Researcher: The target is a carboxymuconolactone decarboxylase-like domain-containing protein from Actinomycetota: MITPPTPGPNSTPRLDFDALVPRFSSAMSRLDAVAGLGLEPSLRELVRLHASTINGCAYCIDMHAKDARAGGETQQRLDALPAWRETDWFSPREQAAFALTEAVTVLTDGHVPADVFDAAAQQFAPDELAQLISLLVTINAWNRIGVTTRCWEPGSYEPAS

The starting design is a 63-residue minibinder: SLVQDGYKLYHALKRFPEDADFLIEVTQKLIEMAEKQGDEEAVRRLREIKQMMIEERDRVRRQ

The two are predicted to dock like this:
């Protein structure tokens, strides 16, 4: 049994981003609608969750874990995702996507090394790889908005029915 | 799941109705993906979602 922490300044919204720049938020939704098309839905949610964990976006972590489970993902794979290298629970295609997720998200720590890109290119056709990159760019943008502004309350997301 | 993606697109349309035609087009892509997978239940549900989106678009445009 986990007792929720007392609310504090970390969960207090800093800026009402969506109300202040609604056209930008609309454009973000448009990018989100087409990011990762053609990729299997499970992979998209795992990639989104992995990036969100790296960037520390609590709202996005909660959202994508919920969506992954609603899509049939096991709790075991979700719990182990940050330590995916230590398990045999993810396919070579998933592993290549997670490595690329790390490289793109922590961009300044190697500027997407050639070996990481090449490994992804072996698991994803060119159009698939472009979609994976679009997914990574889009989730990272969402993560930045959420972490900077704290405009979305962690835990408030409910999966659509 | 593809059906979850469809519902997300429907809610995006309700929030941003100016993107309705674009979002409906994306939903049609999801239907095509479900057809290639042979997932008849997903196809049925995504077609229902697409119809809901069309009706919402038309409702908003009449205002």
């Amino acid at each position: 049994m986990i007792t929720p922490p007392t609310p504090g300044p970390n969960s207090t919204p800093r800026l009402d981003f969506d109300a202040l720049v609604p056209r930008f938020s609309s454009a973000m939704s448009r990018l989100d609608a087409v990011a990762g098309l053609g990729l299997e839905p499970s992979l998209r949610e795992l990639v989104r969750l992995h990036a969100s964990t790296i960037n520390g976006c609590a709202y996005c972590i909660d959202m994508h874990a919920k969506d992954a489970r609603a899509g049939g993902e096991t709790q075991q794979r979700l719990d182990a995702l940050p330590a995916w290298r230590e398990t045999d629970w993810f396919s070579p295609r998933e592993q290549a996507a997670f490595a690329l997720t790390e490289a793109v998200t922590v961009l300044t720590d190697g500027h997407v090394p050639a070996d990481v890109f090449d490994a992804a290119a072996q698991q994803f056709a060119p159009d698939e790889l472009a979609q994976l990159i679009s997914l990574l760019v889009t989730i990272n943008a969402w993560n930045r908005i959420g972490v900077t502004t704290r405009c979305w309350e962690p835990g408030s997301y409910e999966p659509a029915s | 799941s593809l059906v979850q993606d469809g519902y997300k697109l429907y809610h995006a349309l309700k929030r941003f109705p100016e993107d309705a035609d674009f979002l409906i087009e994306v939903t049609q892509k999801l239907i095509e993906m479900a057809e290639k997978q042979g997932d008849e239940e997903a196809v049925r549900r995504l077609r229902e979602i697409k119809q809901m989106m069309i009706e919402e678009r038309d409702r908003v445009r009449r205002q």

Where does it sit?

Modeller: The binder's first helix meets target Ala33, Arg44, Asp67 and Ala160. The following loop lies against target Ser26, Ser29 and Arg30, and the second helix against target Arg30, Val34 and Gly38. All structures and outcomes here are computed predictions, untested by experiment.

Researcher: Met33, in the binder's second helix, rests against target Gly38. Is binding predicted to be better with Met33Gln?

Modeller: Yes, far better, and this variant becomes the working design. Glutamine keeps that contact and hydrogen-bonds to the backbone of target Gly38 and Leu39. Its amide probably satisfies polar loop atoms that methionine cannot.

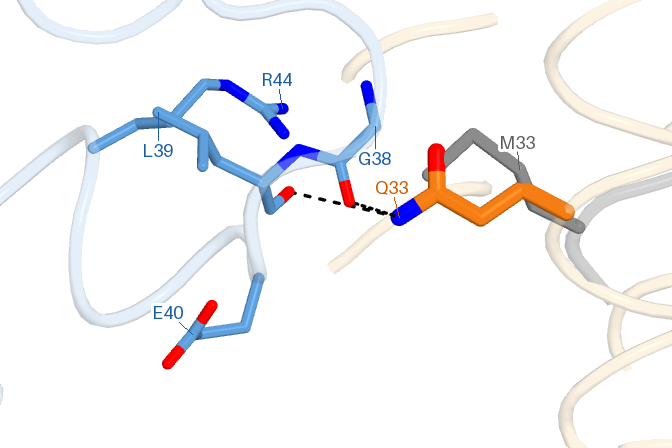
Met33Gln, with the old side chain gray, the new one orange, and target Gly38, Leu39, Glu40 and Arg44 blue. In every panel, a dashed line is a polar contact in that particular model; the text goes by what most predictions agree on, which may be fewer bonds.

Researcher: Binder Leu9, in the first helix, contacts target Ala33. Would Leu9Ile be expected to raise or lower binding?

Modeller: Lower it sharply, most likely, so leucine stays. Isoleucine makes no lasting contact with the target, perhaps because branching nearer the backbone puts its bulk in a different place.

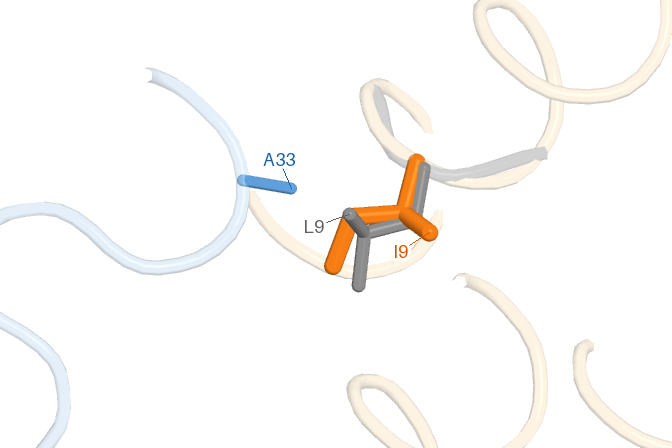
Leu9Ile beside target Ala33.

Researcher: Phe22, in the binder's second helix, lies against target Arg30 and Val34. True or false: Phe22Lys would boost affinity.

Modeller: False; predicted affinity falls steeply, and phenylalanine stays. The variant cannot be placed reliably on the target. Plausibly, it suffers from losing a broad nonpolar surface and bringing positive charge near an arginine.

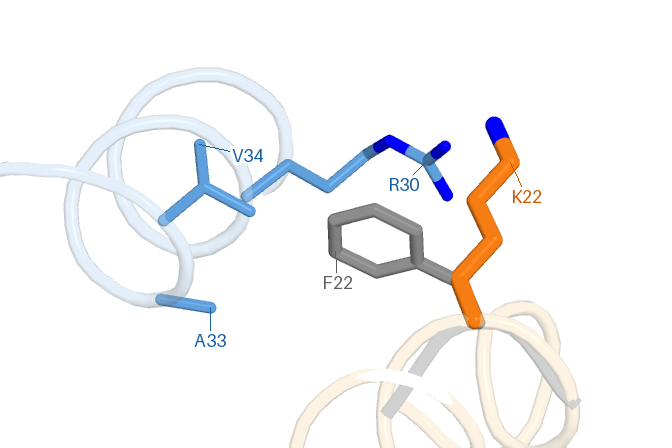
Phe22Lys overlaid on the earlier design's pose, with target Arg30, Ala33 and Val34.

Researcher: Is Phe22Val, at that same patch, harmful or helpful?

Modeller: Very harmful in the prediction, so it is dropped. Again there is no dependable pose. Valine is nonpolar but short, which suggests that this position also needs reach and surface area.

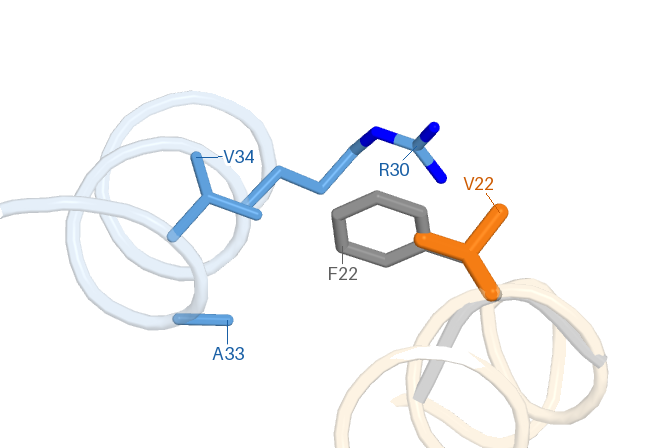
Phe22Val overlaid on the earlier design's pose, with target Arg30, Ala33 and Val34.

Researcher: Neighbouring binder Leu23 only grazes target Ala33. Tell me if Leu23Tyr compromises binding.

Modeller: It doesn't; it greatly strengthens predicted binding and joins the working design. Tyrosine settles against target Ala33 and hydrogen-bonds to target Ser29. The ring probably fills space while carrying its hydroxyl to the serine.

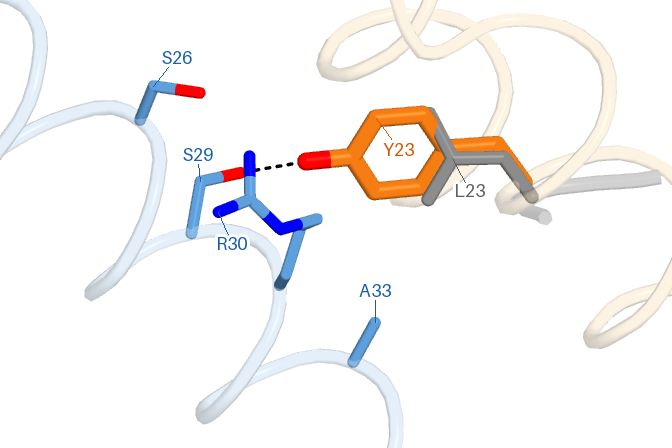
Leu23Tyr with target Ser26, Ser29, Arg30 and Ala33.

Researcher: Tyr7, in the binder's first helix, leans on target Ala160 and Ser161. Does the design bind better with Tyr7His?

Modeller: No, modelled binding is about the same, so tyrosine stays. Histidine keeps those contacts and adds a hydrogen bond to the target's Ser161 backbone. A bond to the chain's very end may be worth little.

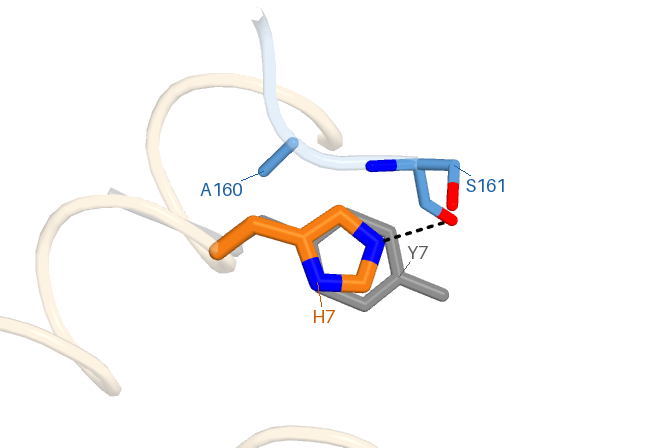
Tyr7His beside target Ala160 and Ser161.

Researcher: Binder Tyr23 bonds to target Ser29 and touches target Ala33. Relative to the working design, would Tyr23Phe raise or lower binding?

Modeller: It is expected to lower it, so tyrosine remains. Phenylalanine contacts target Ser29, Arg30 and Ala33, and binder Val26 now reaches that alanine too, but the hydrogen bond is gone. Since only the hydroxyl is removed, that bond likely matters.

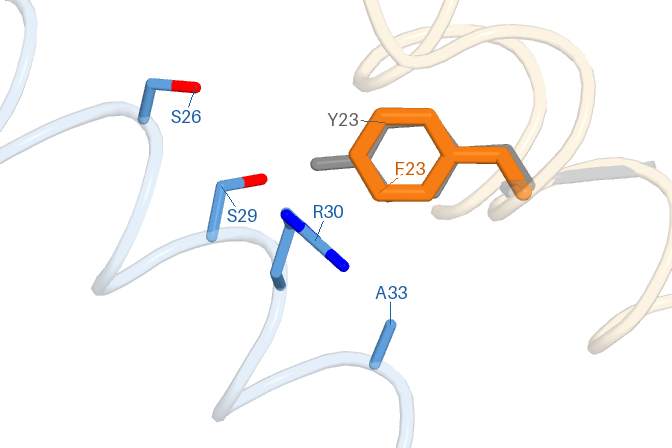
Tyr23Phe with target Ser26, Ser29, Arg30 and Ala33.

Researcher: Lys8, in the binder's first helix, forms salt bridges with target Glu45 and Asp67, but sits near the target's positive Arg48. True or false: Lys8Gly would boost affinity.

Modeller: False; computed affinity goes down, and lysine is kept. Glycine holds no stable contact, though binder Gln4 gains one with target Ala70. The salt bridges probably outweigh the repulsion, and glycine may also loosen the helix.

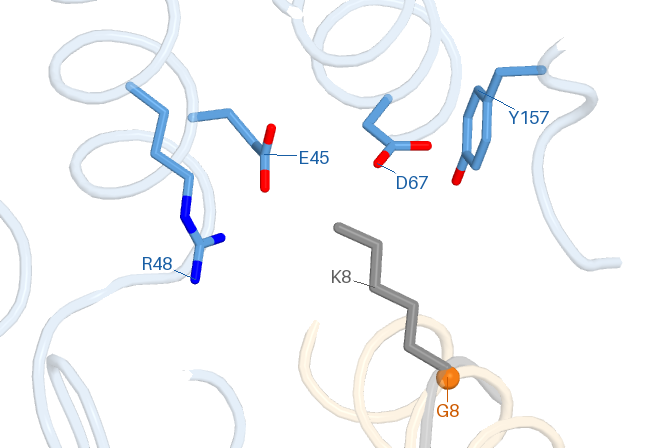
Lys8Gly with target Glu45, Arg48, Asp67 and Tyr157.

Researcher: Asp19, in the binder's loop, hydrogen-bonds to target Ser26 and lies against target Arg30 in a salt bridge. Is Asp19Asn harmful or helpful?

Modeller: Helpful, the prediction suggests, and it enters the working design. Asparagine trades the salt bridge for a hydrogen bond to Arg30, and bonds to both side chain and backbone of Ser26. Binder Glu18 also gains a bond to that serine, while binder Tyr23 and Val26 settle against target Ser29 and Ala33 respectively. The neutral amide, able to donate and accept hydrogen bonds, may seat this region more closely.

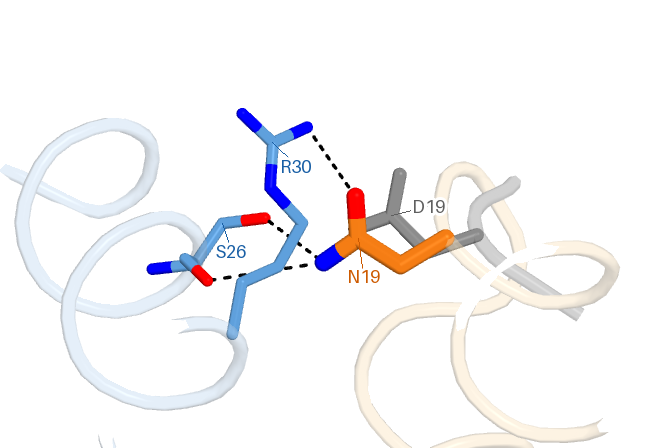
Asp19Asn with target Ser26 and Arg30.

Researcher: Binder Phe16, also in the loop, covers target Ser25, Ser26 and Ser29. Tell me if Phe16Tyr compromises binding.

Modeller: No, predicted binding is intact, though about level, so phenylalanine stays. Tyrosine covers the same serines, while binder Tyr23 loses its packing against target Ser29. The added hydroxyl seems to find no partner.

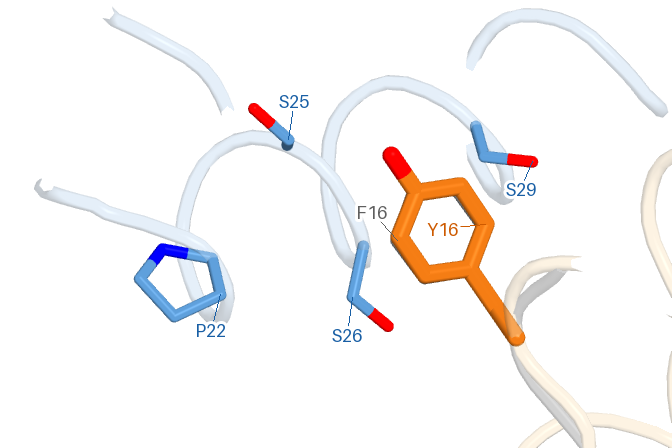
Phe16Tyr with target Pro22, Ser25, Ser26 and Ser29.

Researcher: Arg15 ends the binder's first helix and forms a salt bridge with target Asp18. Is binding better with Arg15Lys?

Modeller: No, it is predicted to be about the same, and arginine remains. Lysine only brushes the aspartate, so that bridge probably contributes little.

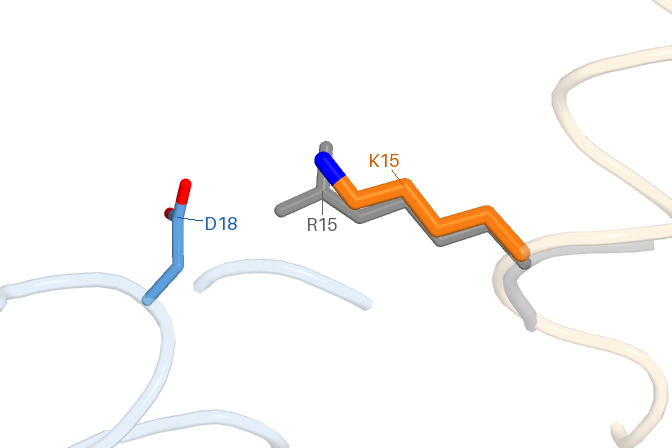
Arg15Lys beside target Asp18.

Researcher: Back at binder Phe22, over target Arg30 and Val34, would Phe22Trp be expected to raise or lower binding?

Modeller: Neither; it would likely leave binding unchanged, so it is not adopted. Tryptophan keeps those contacts and hydrogen-bonds to the arginine's backbone. Set beside lysine and valine, this suggests that a large aromatic face is what counts.

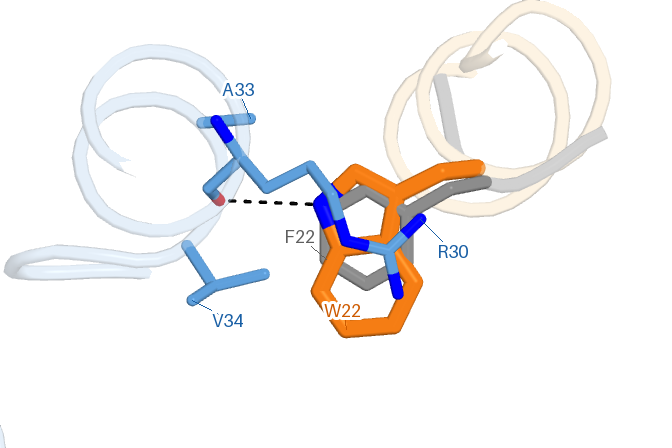
Phe22Trp with target Arg30, Ala33 and Val34.

Researcher: Ala12, in the binder's first helix, scarcely reaches target Ser29. True or false: Ala12Lys would boost affinity.

Modeller: False; modelled affinity stays level, and alanine is retained. Lysine contacts target Ser29, Asp32 and Ala33, forming a salt bridge with the aspartate. But binder Asn19 loses its bond to the target's Ser26 backbone, and binder Tyr23 and Val26 lose packing against target Ser29 and Ala33 respectively. Gains and losses may cancel.

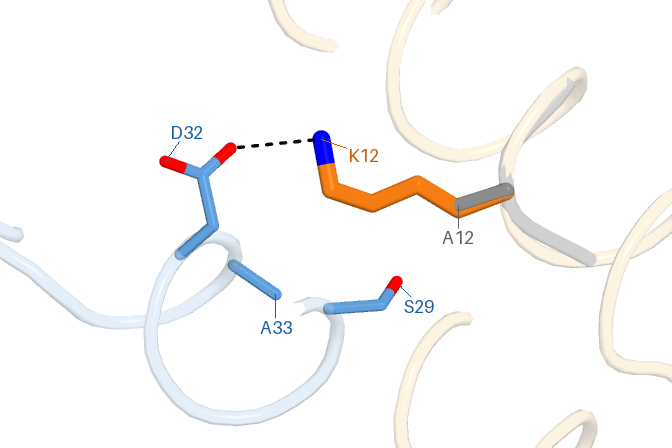
Ala12Lys with target Ser29, Asp32 and Ala33.

Researcher: Binder Tyr7 still rests on target Ala160 and Ser161. Is Tyr7Phe harmful or helpful?

Modeller: Neither, according to the prediction, so the working design stands. Phenylalanine makes the same contacts, implying that this hydroxyl is dispensable.

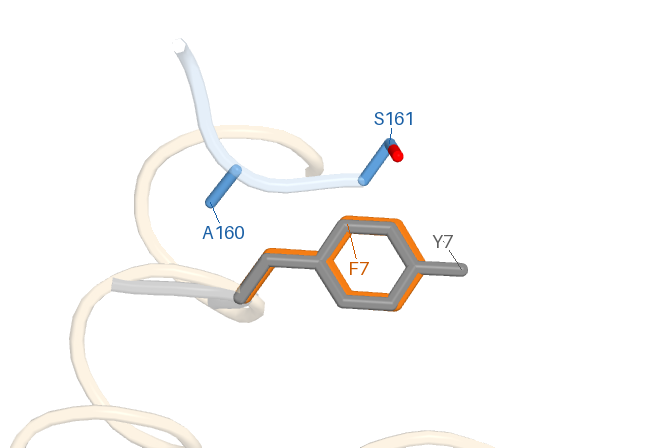
Tyr7Phe beside target Ala160 and Ser161.

Researcher: Leu30, in the binder's second helix, just skims target Leu37. Tell me if Leu30Trp compromises binding.

Modeller: No, computed binding is essentially unchanged, and leucine stays. Tryptophan lies against target Leu37 and Arg44, and binder Gln4 gains a hydrogen bond to the target's Gly71 backbone. The contacts don't explain the lack of benefit.

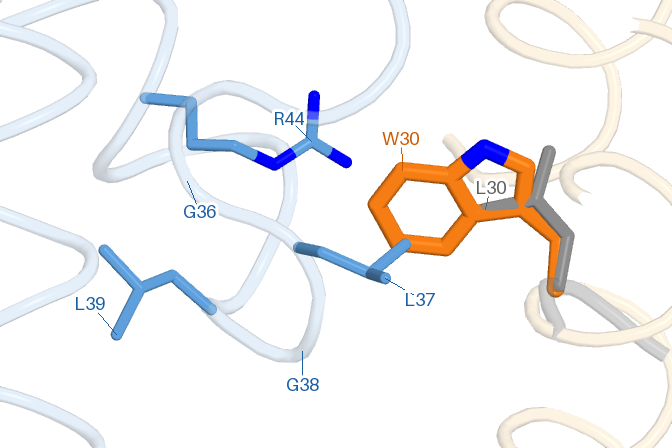
Leu30Trp with target Gly36, Leu37, Gly38, Leu39 and Arg44.

Researcher: Gln4, early in the binder's first helix, touches and hydrogen-bonds to target Asp67. Does the design bind better with Gln4Arg?

Modeller: No, predicted binding is about the same, so glutamine is kept. Arginine instead contacts target Ala70 and bonds to the target's Ala160 backbone, while binder Tyr23 loses packing against target Ser29. It looks like an even exchange.

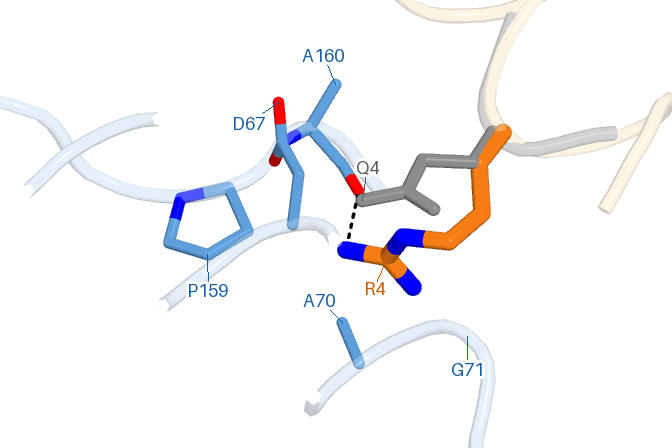
Gln4Arg with target Asp67, Ala70, Gly71, Pro159 and Ala160.

Researcher: Which design is best overall?

Modeller: The one carrying Met33Gln, Leu23Tyr and Asp19Asn. Its interface is confidently modelled, and it is predicted to bind far better than the start: SLVQDGYKLYHALKRFPENADFYIEVTQKLIEQAEKQGDEEAVRRLREIKQMMIEERDRVRRQ

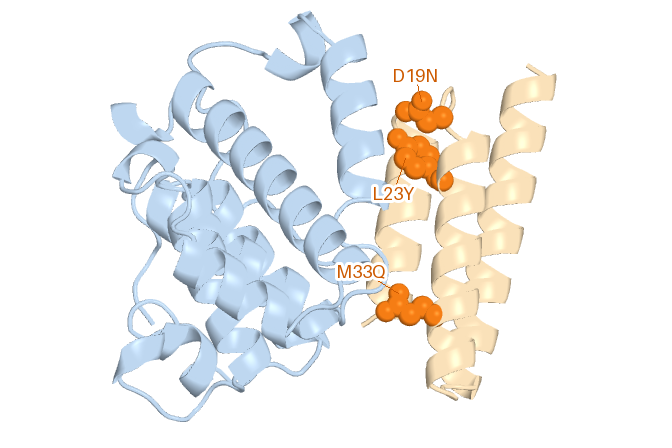
The final complex, with the target pale blue, the binder pale orange, and side chains that differ from the start as orange spheres.

Researcher: What does this target want from a binder?

Modeller: The predictions favor close packing along the target helix from Ser25 to Val34, supported by well-placed hydrogen bonds. On the binder, that means leucine at 9, a large aromatic at 22, and tyrosine at 23 with its hydroxyl reaching target Ser29. They also favor neutral amides, with binder Asn19 facing target Ser26 and Arg30, and binder Gln33 facing the target backbone at Gly38. Binder Lys8 suits the target's acidic Glu45 and Asp67.

They argue against isoleucine at binder position 9, lysine or valine at 22, glycine at 8, and removing the hydroxyl at 23. Binder positions 4, 7, 12, 15, 16 and 30 tolerate the substitutions tried without improving, so an extra contact alone is no reason to expect tighter binding.